Mutating a nanobody against an Aquirufa response regulator

A phenylalanine sits on a helix near the end of the target's chain, with a methionine and a short strand close by. It marks our site on a LytR/AlgR family response regulator transcription factor from Aquirufa, and our binder is a 117-residue nanobody. Every structure and binding effect here is computed, and none has been measured.

The target sequence is: MTVTIRKEQSCTLVIGDQTICIKDILRIEGEGNYSKFHMQDGSKIISCRTLKYFEPYLLERGFIRPSKSAIVNMNAIQAIDFNIHKSIRLVNQHQVTISRRQIKPLKDLFKAAAQQS

The starting nanobody is: QVQLVESGGGLVQAGGSLRLSCAASGISLSDYLLAWYRQDPGKQRALVARINILRNTNYDDSVKGRFTISRDNAKNTVHLQMNSLKPEDTAVYYCNADGGFDRAEYWGQGTQVTVSS

Predicted complex (target, then binder):
């Protein structure tokens, strides 16, 4: 299974025989040696690469890593709770837990982002 | 008591512009995913545009490039700038605020937009 990254156009990923636009990704779930892409349309795409493989490309393009098991598209975020739920709620109602190590870095990131006009 | 009140709808000729506004009382919109939906007779409400707590936006394909959603957290409002209007844009438009987790979802009463040919 070959994964190809295109930096210059549409910001796409090629996974097997599928080309996907990264803006259509809600989140990516790590499952052992595999990554499961949860798409906006409800479909799921499996990659033989781990989250660590995708992280450098996606973190530069509007994604965050709230835990070792998840990468999340910032565009898919409905709500964030750093205190009680320690979770991110996505527009499809799925909740992603924020690891203890990521609470402060994500608080700082989202504070800066919320202050932009 | 929480209220969302839409304004700015009306009758406009094709090619024209309208700016919808939604003002909230009883809640602070800053923590809410905000959206505009439209409803056609006999159909369910459909998402037109949304803007999350980080100001990331998503648009239905039919309005991309013509409509712009924005939020003003200081004035507790959300807006939809509607340019290059088409007769197909005729609908009742609803303001929506969704807080996720344990927070309630709120809807406005709707504002009619009518685009004549």
């Amino acid at each position: 299974m070959t994964v190809t990254i295109r930096k210059e156009q549409s910001c796409t990923l090629v996974i097997g025989d599928q080309t996907i636009c990264i803006k259509d990704i809600l989140r990516i779930e790590g499952e052992g040696n595999y990554s499961k892409f949860h798409m906006q349309d409800g479909s799921k795409i499996i990659s033989c690469r781990t989250l660590k493989y995708f992280e450098p490309y996606l973190l530069e393009r509007g994604f965050i890593r709230p835990s070792k098991s998840a990468i999340v598209n910032m565009n898919a975020i409905q709500a964030i709770d750093f205190n009680i739920h320690k979770s991110i709620r996505l527009v499809n109602q799925h909740q992603v837990t924020i690891s203890r190590r990521q609470i402060k870095p994500l608080k700082d990131l989202f504070k800066a982002a919320a202050q932009q006009s | 008591q929480v209220q969302l009140v839409e304004s700015g709808g009306g009758l406009v000729q094709a090619g024209g512009s309208l700016r919808l506004s939604c003002a909230a009382s009883g809640i602070s919109l800053s923590d809410y995913l905000l959206a505009w939906y439209r409803q056609d007779p006999g159909k369910q409400r459909a998402l037109v545009a949304r803007i999350n707590i980080l100001r990331n936006t998503n648009y239905d394909d039919s309005v991309k490039g013509r409509f712009t959603i924005s939020r003003d957290n200081a004035k507790n409002t959300v807006h939809l700038q509607m340019n290059s209007l088409k007769p197909e844009d005729t609908a009742v438009y609803y303001c929506n605020a969704d807080g996720g987790f344990d927070r309630a979802e709120y809807w406005g009463q709707g504002t009619q937009v009518t685009v004549s040919s």

Numbering runs sequentially along each chain and follows no antibody scheme. At the start, the binder's CDR1 rests Leu33 on target Gln78. In CDR2, Asn52 hydrogen-bonds to the backbone of target Met74 and Ile77, while Leu54 touches Met74 and that helical phenylalanine, Phe110. CDR3 lays Phe101 across the target's strands. Each candidate is built from, and compared with, the best design so far, which we call the parent.

We begin with Leu33Ser, Leu54Tyr, Arg55Thr and Phe101Gly, and the predicted hold on the target is far looser. Glycine removes the ring that covers the strands, while the other mutations alter residues touching target Gln78, Phe110 and Gln116. No reliable pose emerges, and we cannot divide the blame.

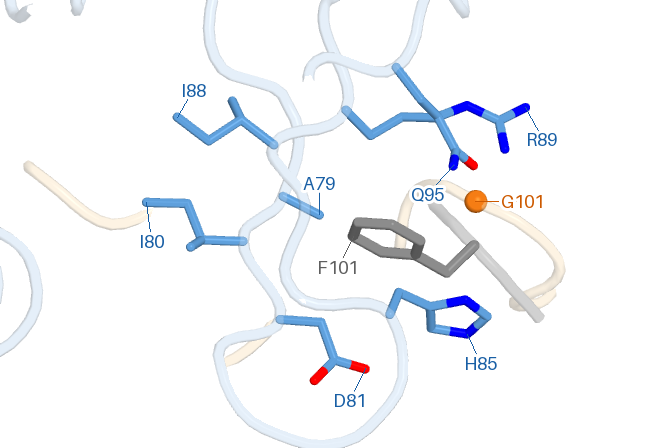
Phe101Gly is overlaid on the parent's pose near target Ile80, His85 and Arg89, with the old side chain gray, the new residue orange and target residues blue. These views use one predicted model apiece and draw its polar contacts as dashes; some don't hold up in repeat predictions, and the text doesn't count them.

Taking Leu33Ser alone, our model estimates that binding is essentially unchanged. Serine still touches target Gln78 and adds a hydrogen bond to its backbone, but binder Asp98 loses its own bond to that glutamine. The two effects may cancel, and we keep the starting design.

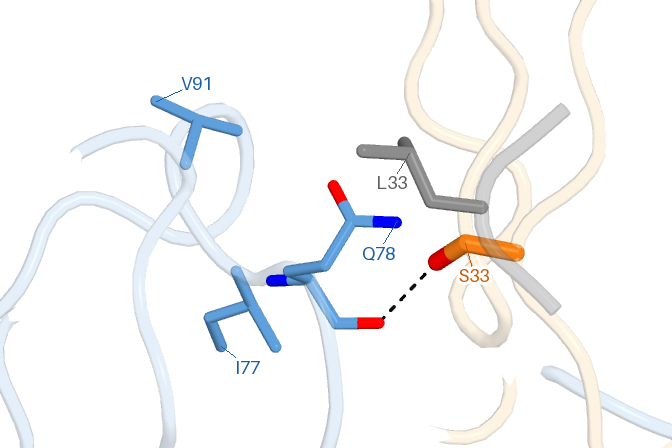
Leu33Ser is shown with target Ile77, Gln78 and Val91.

Once Leu33Gln, Gly100Tyr, Phe101Leu and Arg103Asn are introduced, the nanobody is predicted to become a much weaker binder. In the parent's CDR3, Gly100 and Arg103 only graze the target around Ala79, whereas Phe101 makes broad contact. Losing that ring is a plausible cause, though we have no dependable pose to check.

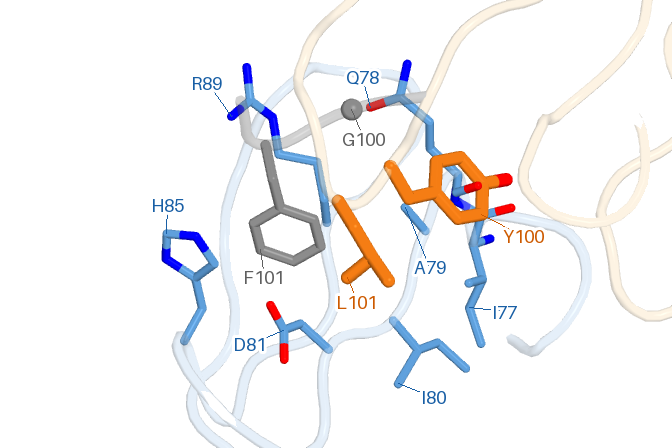
Phe101Leu and Gly100Tyr are overlaid on the parent's pose near target Gln78, Ala79 and His85.

The candidate with Ser30Lys, Leu33Ser and Asn56Ser is classed, by prediction, as affinity-enhancing. In CDR1, Lys30 reaches target Ala114 where serine had no steady partner, and Ser33 again bonds to the Gln78 backbone. In CDR2, Ser56 stays against target Asn75 but gives up the hydrogen bond to it and the contact with Met74. Binder Arg50 and Asn73 gain bonds to the backbone of target Asn75 and Ala114, respectively. The added grip on the helix may help, but no mutation can claim the gain alone. This becomes the parent.

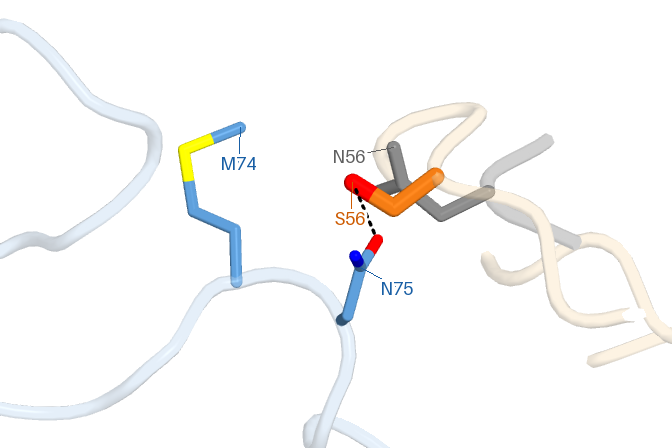
Asn56Ser is shown beside target Met74 and Asn75.

Against the target, the Ile53Trp, Asp98Glu and Phe101His candidate is expected to perform far worse than the parent. Binder Ile53 fits against target Ala79, Ile80 and Phe110, where tryptophan may be too bulky. Glutamate lengthens the side chain beside target Gln78, and histidine offers the strands a smaller, more polar ring. Without a trustworthy pose, these remain suspicions.

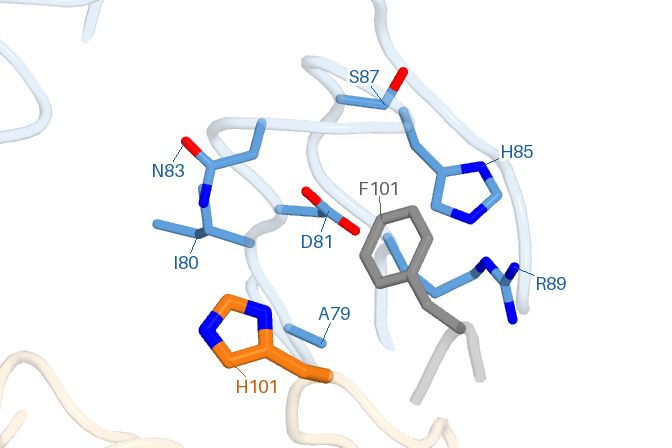
Phe101His is overlaid on the parent's pose among target Ala79, Asp81, His85 and Arg89.

In silico, Ser33Thr, Ser56Thr, Asp98Asn and Phe101Tyr should sharply lower affinity. Each looks conservative, yet together they leave the binder without a convincing placement. The threonines add branching beside target Gln78 and Asn75, asparagine removes a charge, and tyrosine adds a hydroxyl that the strand surface may not accommodate.

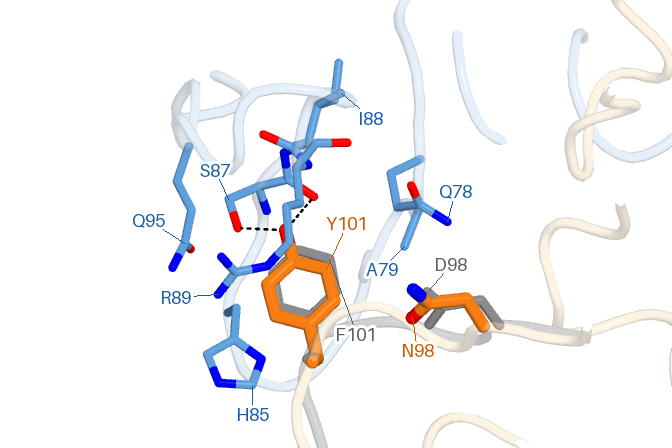
Phe101Tyr and Asp98Asn are shown with target Gln78, His85, Arg89 and Gln95.

Now the change is Arg55Asn, Ser56Leu, Asn58Thr and Ala104Gly, and the computed hold is tighter. Asn55 trades arginine's contacts with target Ala113 and Gln116 for a hydrogen bond to target Ser117. Leu56 covers target Met74 as well as Asn75, giving the methionine a suitably nonpolar neighbour. Thr58 hydrogen-bonds to Asn75, which the old asparagine only brushed. Position 104 has no steady contact before or after, so the gain probably comes from CDR2, despite the loss of the backbone bonds made by binder Arg50 and Asn73. All four mutations go forward.

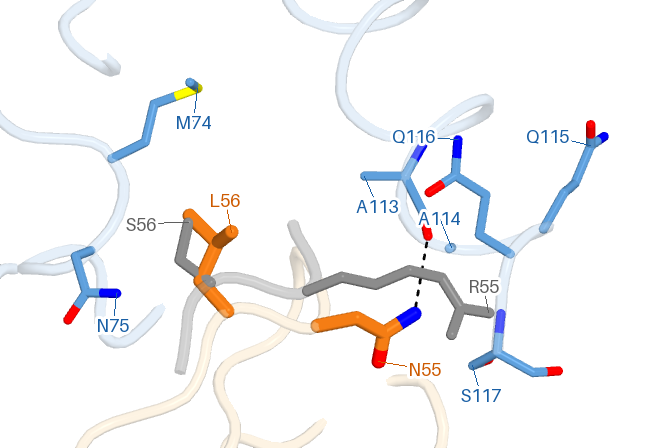
Arg55Asn and Ser56Leu are shown with target Met74, Asn75, Gln116 and Ser117.

For Leu54Phe, our model estimates a boost in binding. Leucine touches target Met74 and Phe110, and phenylalanine keeps both while reaching Ile77, Ile80, Leu109 and Ala113. The larger ring appears to fill a hydrophobic pocket between the helices and the strand. Binder Asp98 also regains its hydrogen bond to target Gln78, and Arg103 gains one to the target's Ile80 backbone. Here a single mutation earns the credit, and it joins the parent.

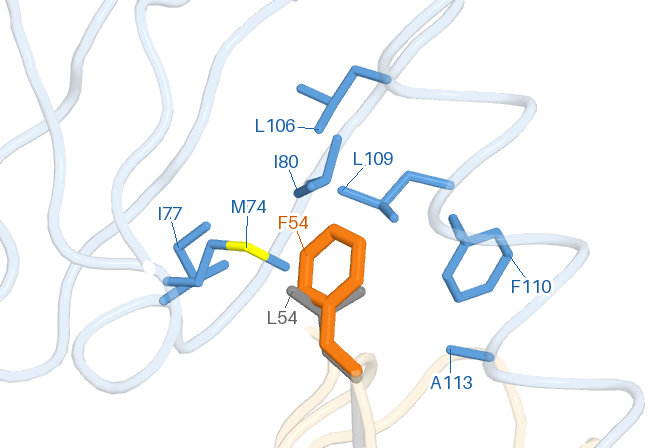
Leu54Phe is shown among target Met74, Ile77, Ile80, Leu109, Phe110 and Ala113.

With Phe54Tyr, Thr57Ile and Asp98Asn in place, we expect a far weaker binder. No credible pose is found, but tyrosine would bring a hydroxyl into that nonpolar pocket, which is usually costly. The other mutations could matter too, since Thr57 makes a backbone hydrogen bond with target Asn75 and Asp98 bonds to Gln78.

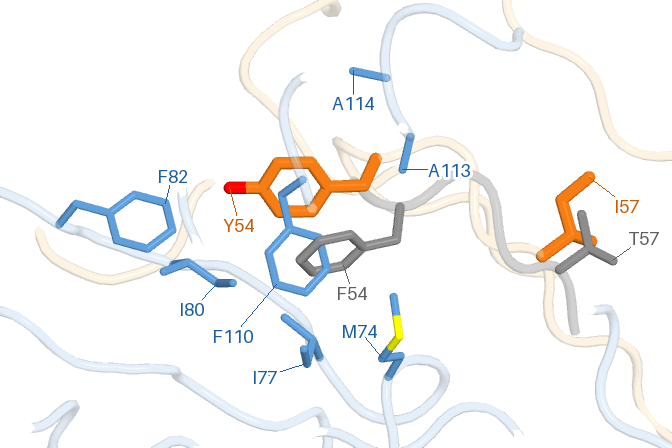
Phe54Tyr and Thr57Ile are shown with target Met74, Ile77, Ile80 and Phe110.

Ser33His, Phe54Tyr, Leu56Gln and Asp102Gln together are predicted to be strongly affinity-reducing. Binder Asp102 sits near the like-charged target Asp81, so neutralising it sounds attractive, although it also bonds to His85. Any relief may be swamped by the new polar groups around target Met74 and the bulky histidine at Gln78. The pose is too uncertain to tell.

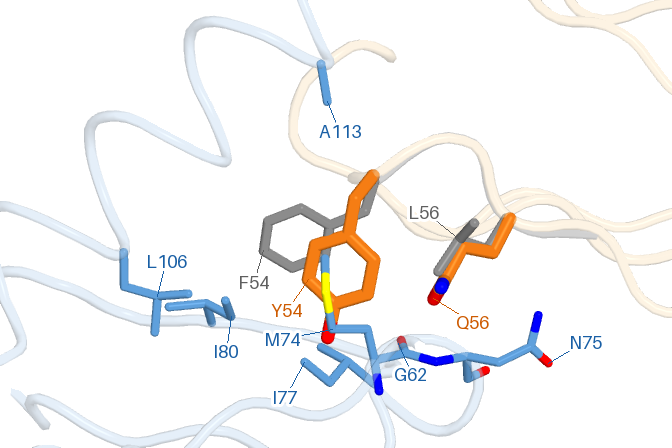
Phe54Tyr and Leu56Gln are overlaid on the parent's pose near target Met74, Asn75 and Ile80.

The Gly99Ile candidate performs far worse than the parent in our predictions. Either residue merely skims target Ala79. Binder Thr57 loses its backbone bond with target Asn75, but Arg103 gains a salt bridge to target Asp81 and the repulsion at Asp102 eases. The contacts do not explain so large a loss. Perhaps CDR3 needs a backbone shape that glycine adopts more easily.

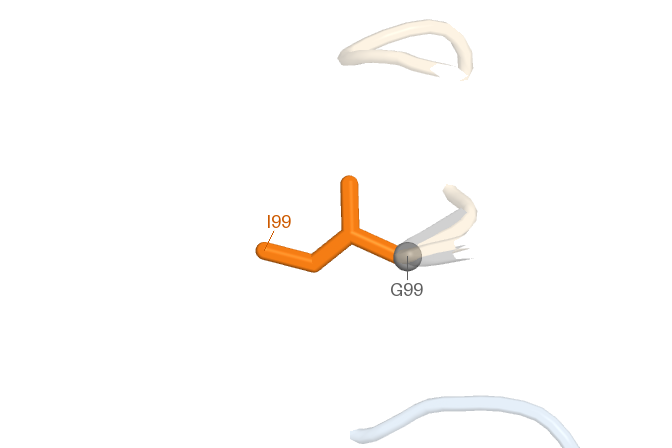
Gly99Ile is shown with no target residue near enough to draw.

In silico, Phe101Leu alone should lower affinity. Phenylalanine spans target Ala79, Ile80, Asp81, His85, Ser87, Ile88, Arg89 and Gln95, while leucine retains only His85. Being hydrophobic is apparently not enough here, and we infer that these strands suit a broad, flat ring.

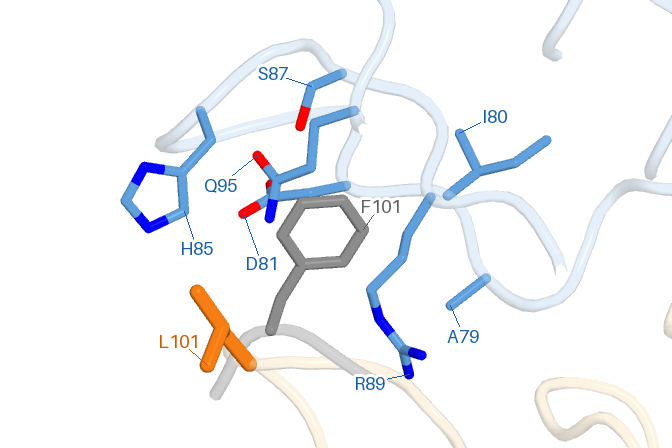
Phe101Leu is shown against target Ala79, Ile80, His85, Arg89 and Gln95.

Next come Asp31Leu, Phe54Glu and Thr57Ile, and the modelled hold is much looser. Binder Asp31 has only glancing contact with target Phe110, and Thr57 bonds through its backbone. The likeliest culprit is glutamate, which would put a charge into the hydrophobic pocket, though no firm pose confirms this.

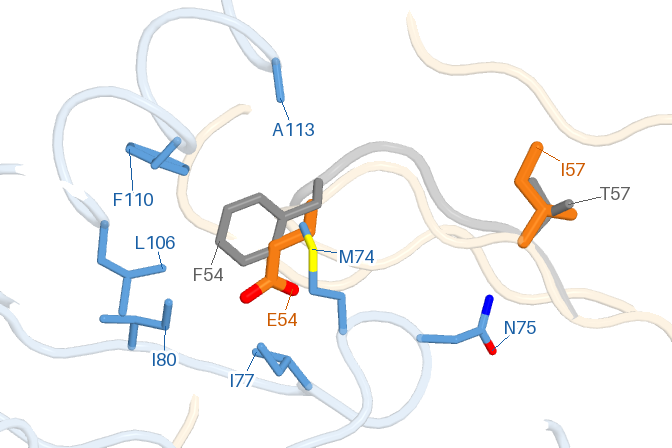
Phe54Glu and Thr57Ile are overlaid on the parent's pose near target Met74, Asn75 and Phe110.

Our model estimates that Ile53Thr, Phe54Leu, Asp98His and Asp102Asn greatly diminish binding. The CDR2 mutations shrink the nonpolar surface facing target Ile80 and Phe110, and the CDR3 mutations alter the hydrogen-bond partners of target Gln78 and His85. The binder cannot be placed reliably, and either pair could contribute.

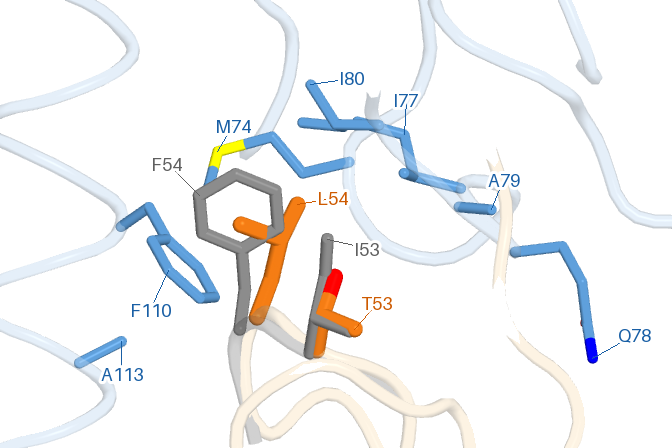
Phe54Leu and Ile53Thr are overlaid on the parent's pose near target Met74, Ala79, Ile80 and Phe110.

Once Ser33Thr, Asn52Glu and Gly100Asp go in, the nanobody becomes a far weaker binder by prediction. In the parent, Ser33 and Asn52 both bond to target backbone, and Gly100 lightly touches target Ala79 and Arg89. Charged glutamate cannot donate hydrogen bonds as asparagine does, which may explain part of the loss, but again the pose is unresolved.

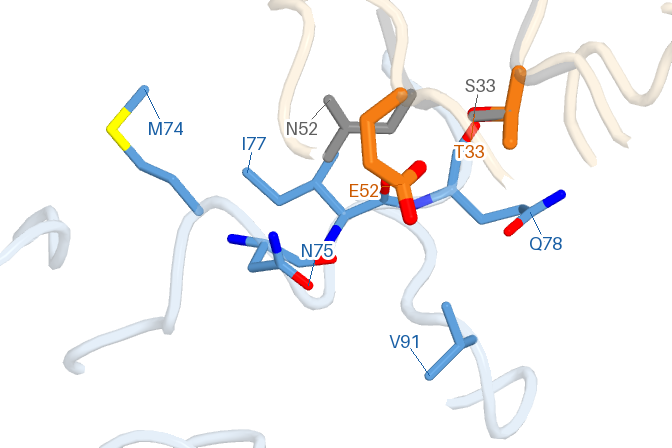
Asn52Glu and Ser33Thr are overlaid on the parent's pose near target Met74, Ile77 and Gln78.

For Asn52His, Thr58Tyr and Phe101Gly, the computed verdict is strongly affinity-reducing. The binder shifts, with His52 keeping the backbone bond to target Ile77 but losing the one to Met74. Tyr58 leans on target Asn75 without threonine's hydrogen bond, and Ser33 leaves Gln78. Gly101 makes a backbone bond with target Arg89, probably poor compensation for the missing ring.

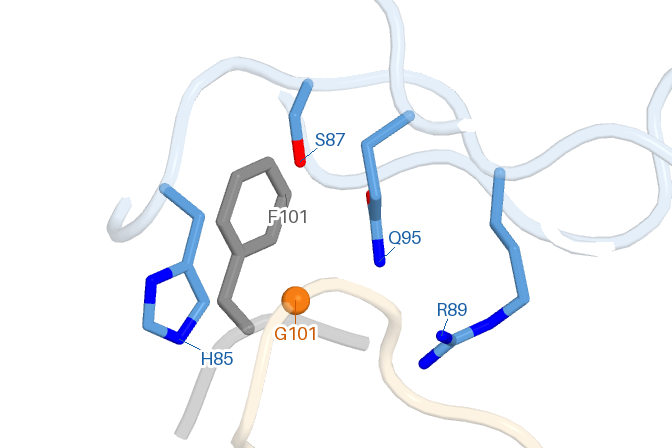
Phe101Gly is shown near target His85, Ser87, Arg89 and Gln95, with the parent overlaid on the new pose.

The Phe54Ile candidate is predicted to perform worse than the parent. Isoleucine reaches only target Met74 and Phe110, much as the original leucine did. Binder Ile53 also loses touch with Phe110, and Thr58 loses its bond to target Asn75. This supports the idea that the pocket rewards filling as well as hydrophobicity.

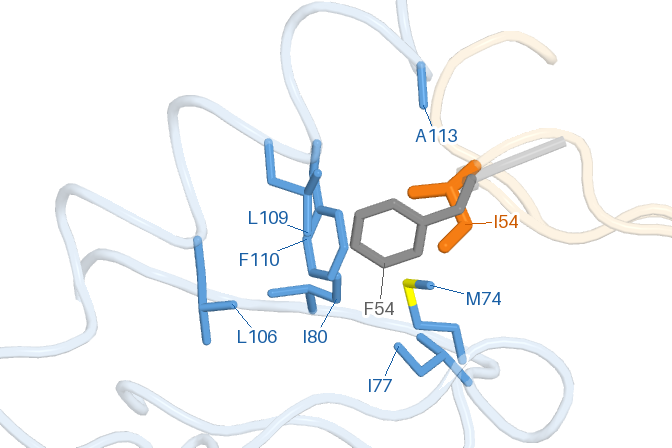
Phe54Ile is shown among target Met74, Ile77, Ile80, Leu109 and Phe110.

In silico, Ser33Leu, Phe54Leu, Leu56Phe and Thr58Tyr should leave affinity about where it is. The pose shifts, Leu33 lacks serine's backbone bond to target Gln78, and Leu54 no longer reaches target Ile77 or Leu109. In exchange, Phe56 extends to target Lys7 and Gly62, Tyr58 meets target Lys23 and Gln40 and bonds to Asp24, and binder Asp61 forms a salt bridge with Lys23. This new patch may offset the emptier pocket. The parent stays.

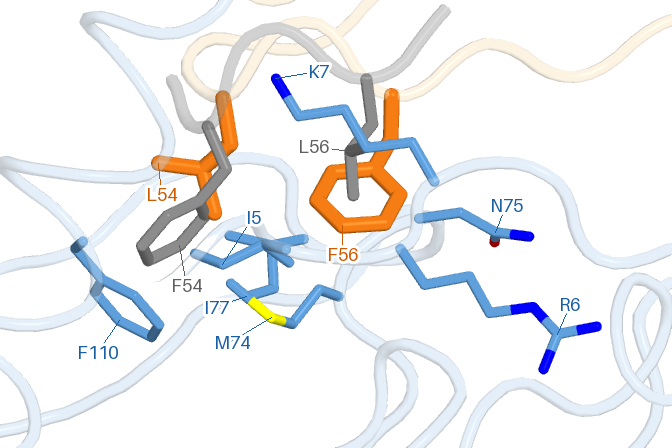
Phe54Leu and Leu56Phe are shown with target Lys7, Met74, Asn75 and Phe110.

The best design overall is therefore the one that Leu54Phe produces. It carries Ser30Lys, Leu33Ser, Leu54Phe, Arg55Asn, Asn56Leu, Asn58Thr and Ala104Gly, has a confidently modelled interface, and is predicted to bind far better than the start.

Its sequence is: QVQLVESGGGLVQAGGSLRLSCAASGISLKDYSLAWYRQDPGKQRALVARINIFNLTTYDDSVKGRFTISRDNAKNTVHLQMNSLKPEDTAVYYCNADGGFDRGEYWGQGTQVTVSS

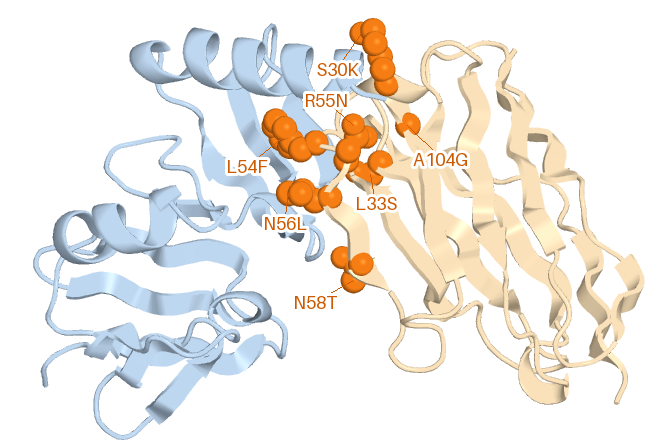
The final complex shows the target in pale blue and the binder in pale orange, with side chains that differ from the start as orange spheres.

So what does this target want? The predictions favor phenylalanine at two binder positions: 54, filling the pocket around target Met74 and Phe110, and 101, covering the strands beside target His85. Around these they favor nonpolar Ile53 and Leu56, with compact hydrogen-bonding residues at 52, 55, 58 and 98, although that evidence comes only from combined mutations. Position 33 accepts serine or leucine.

The predictions argue against isoleucine in place of Gly99, and against simply swapping either ring for an aliphatic side chain. More tentatively, they warn against polarity at the two anchors, since every candidate that puts a hydroxyl, a histidine or a charge there fares far worse, though always alongside other mutations.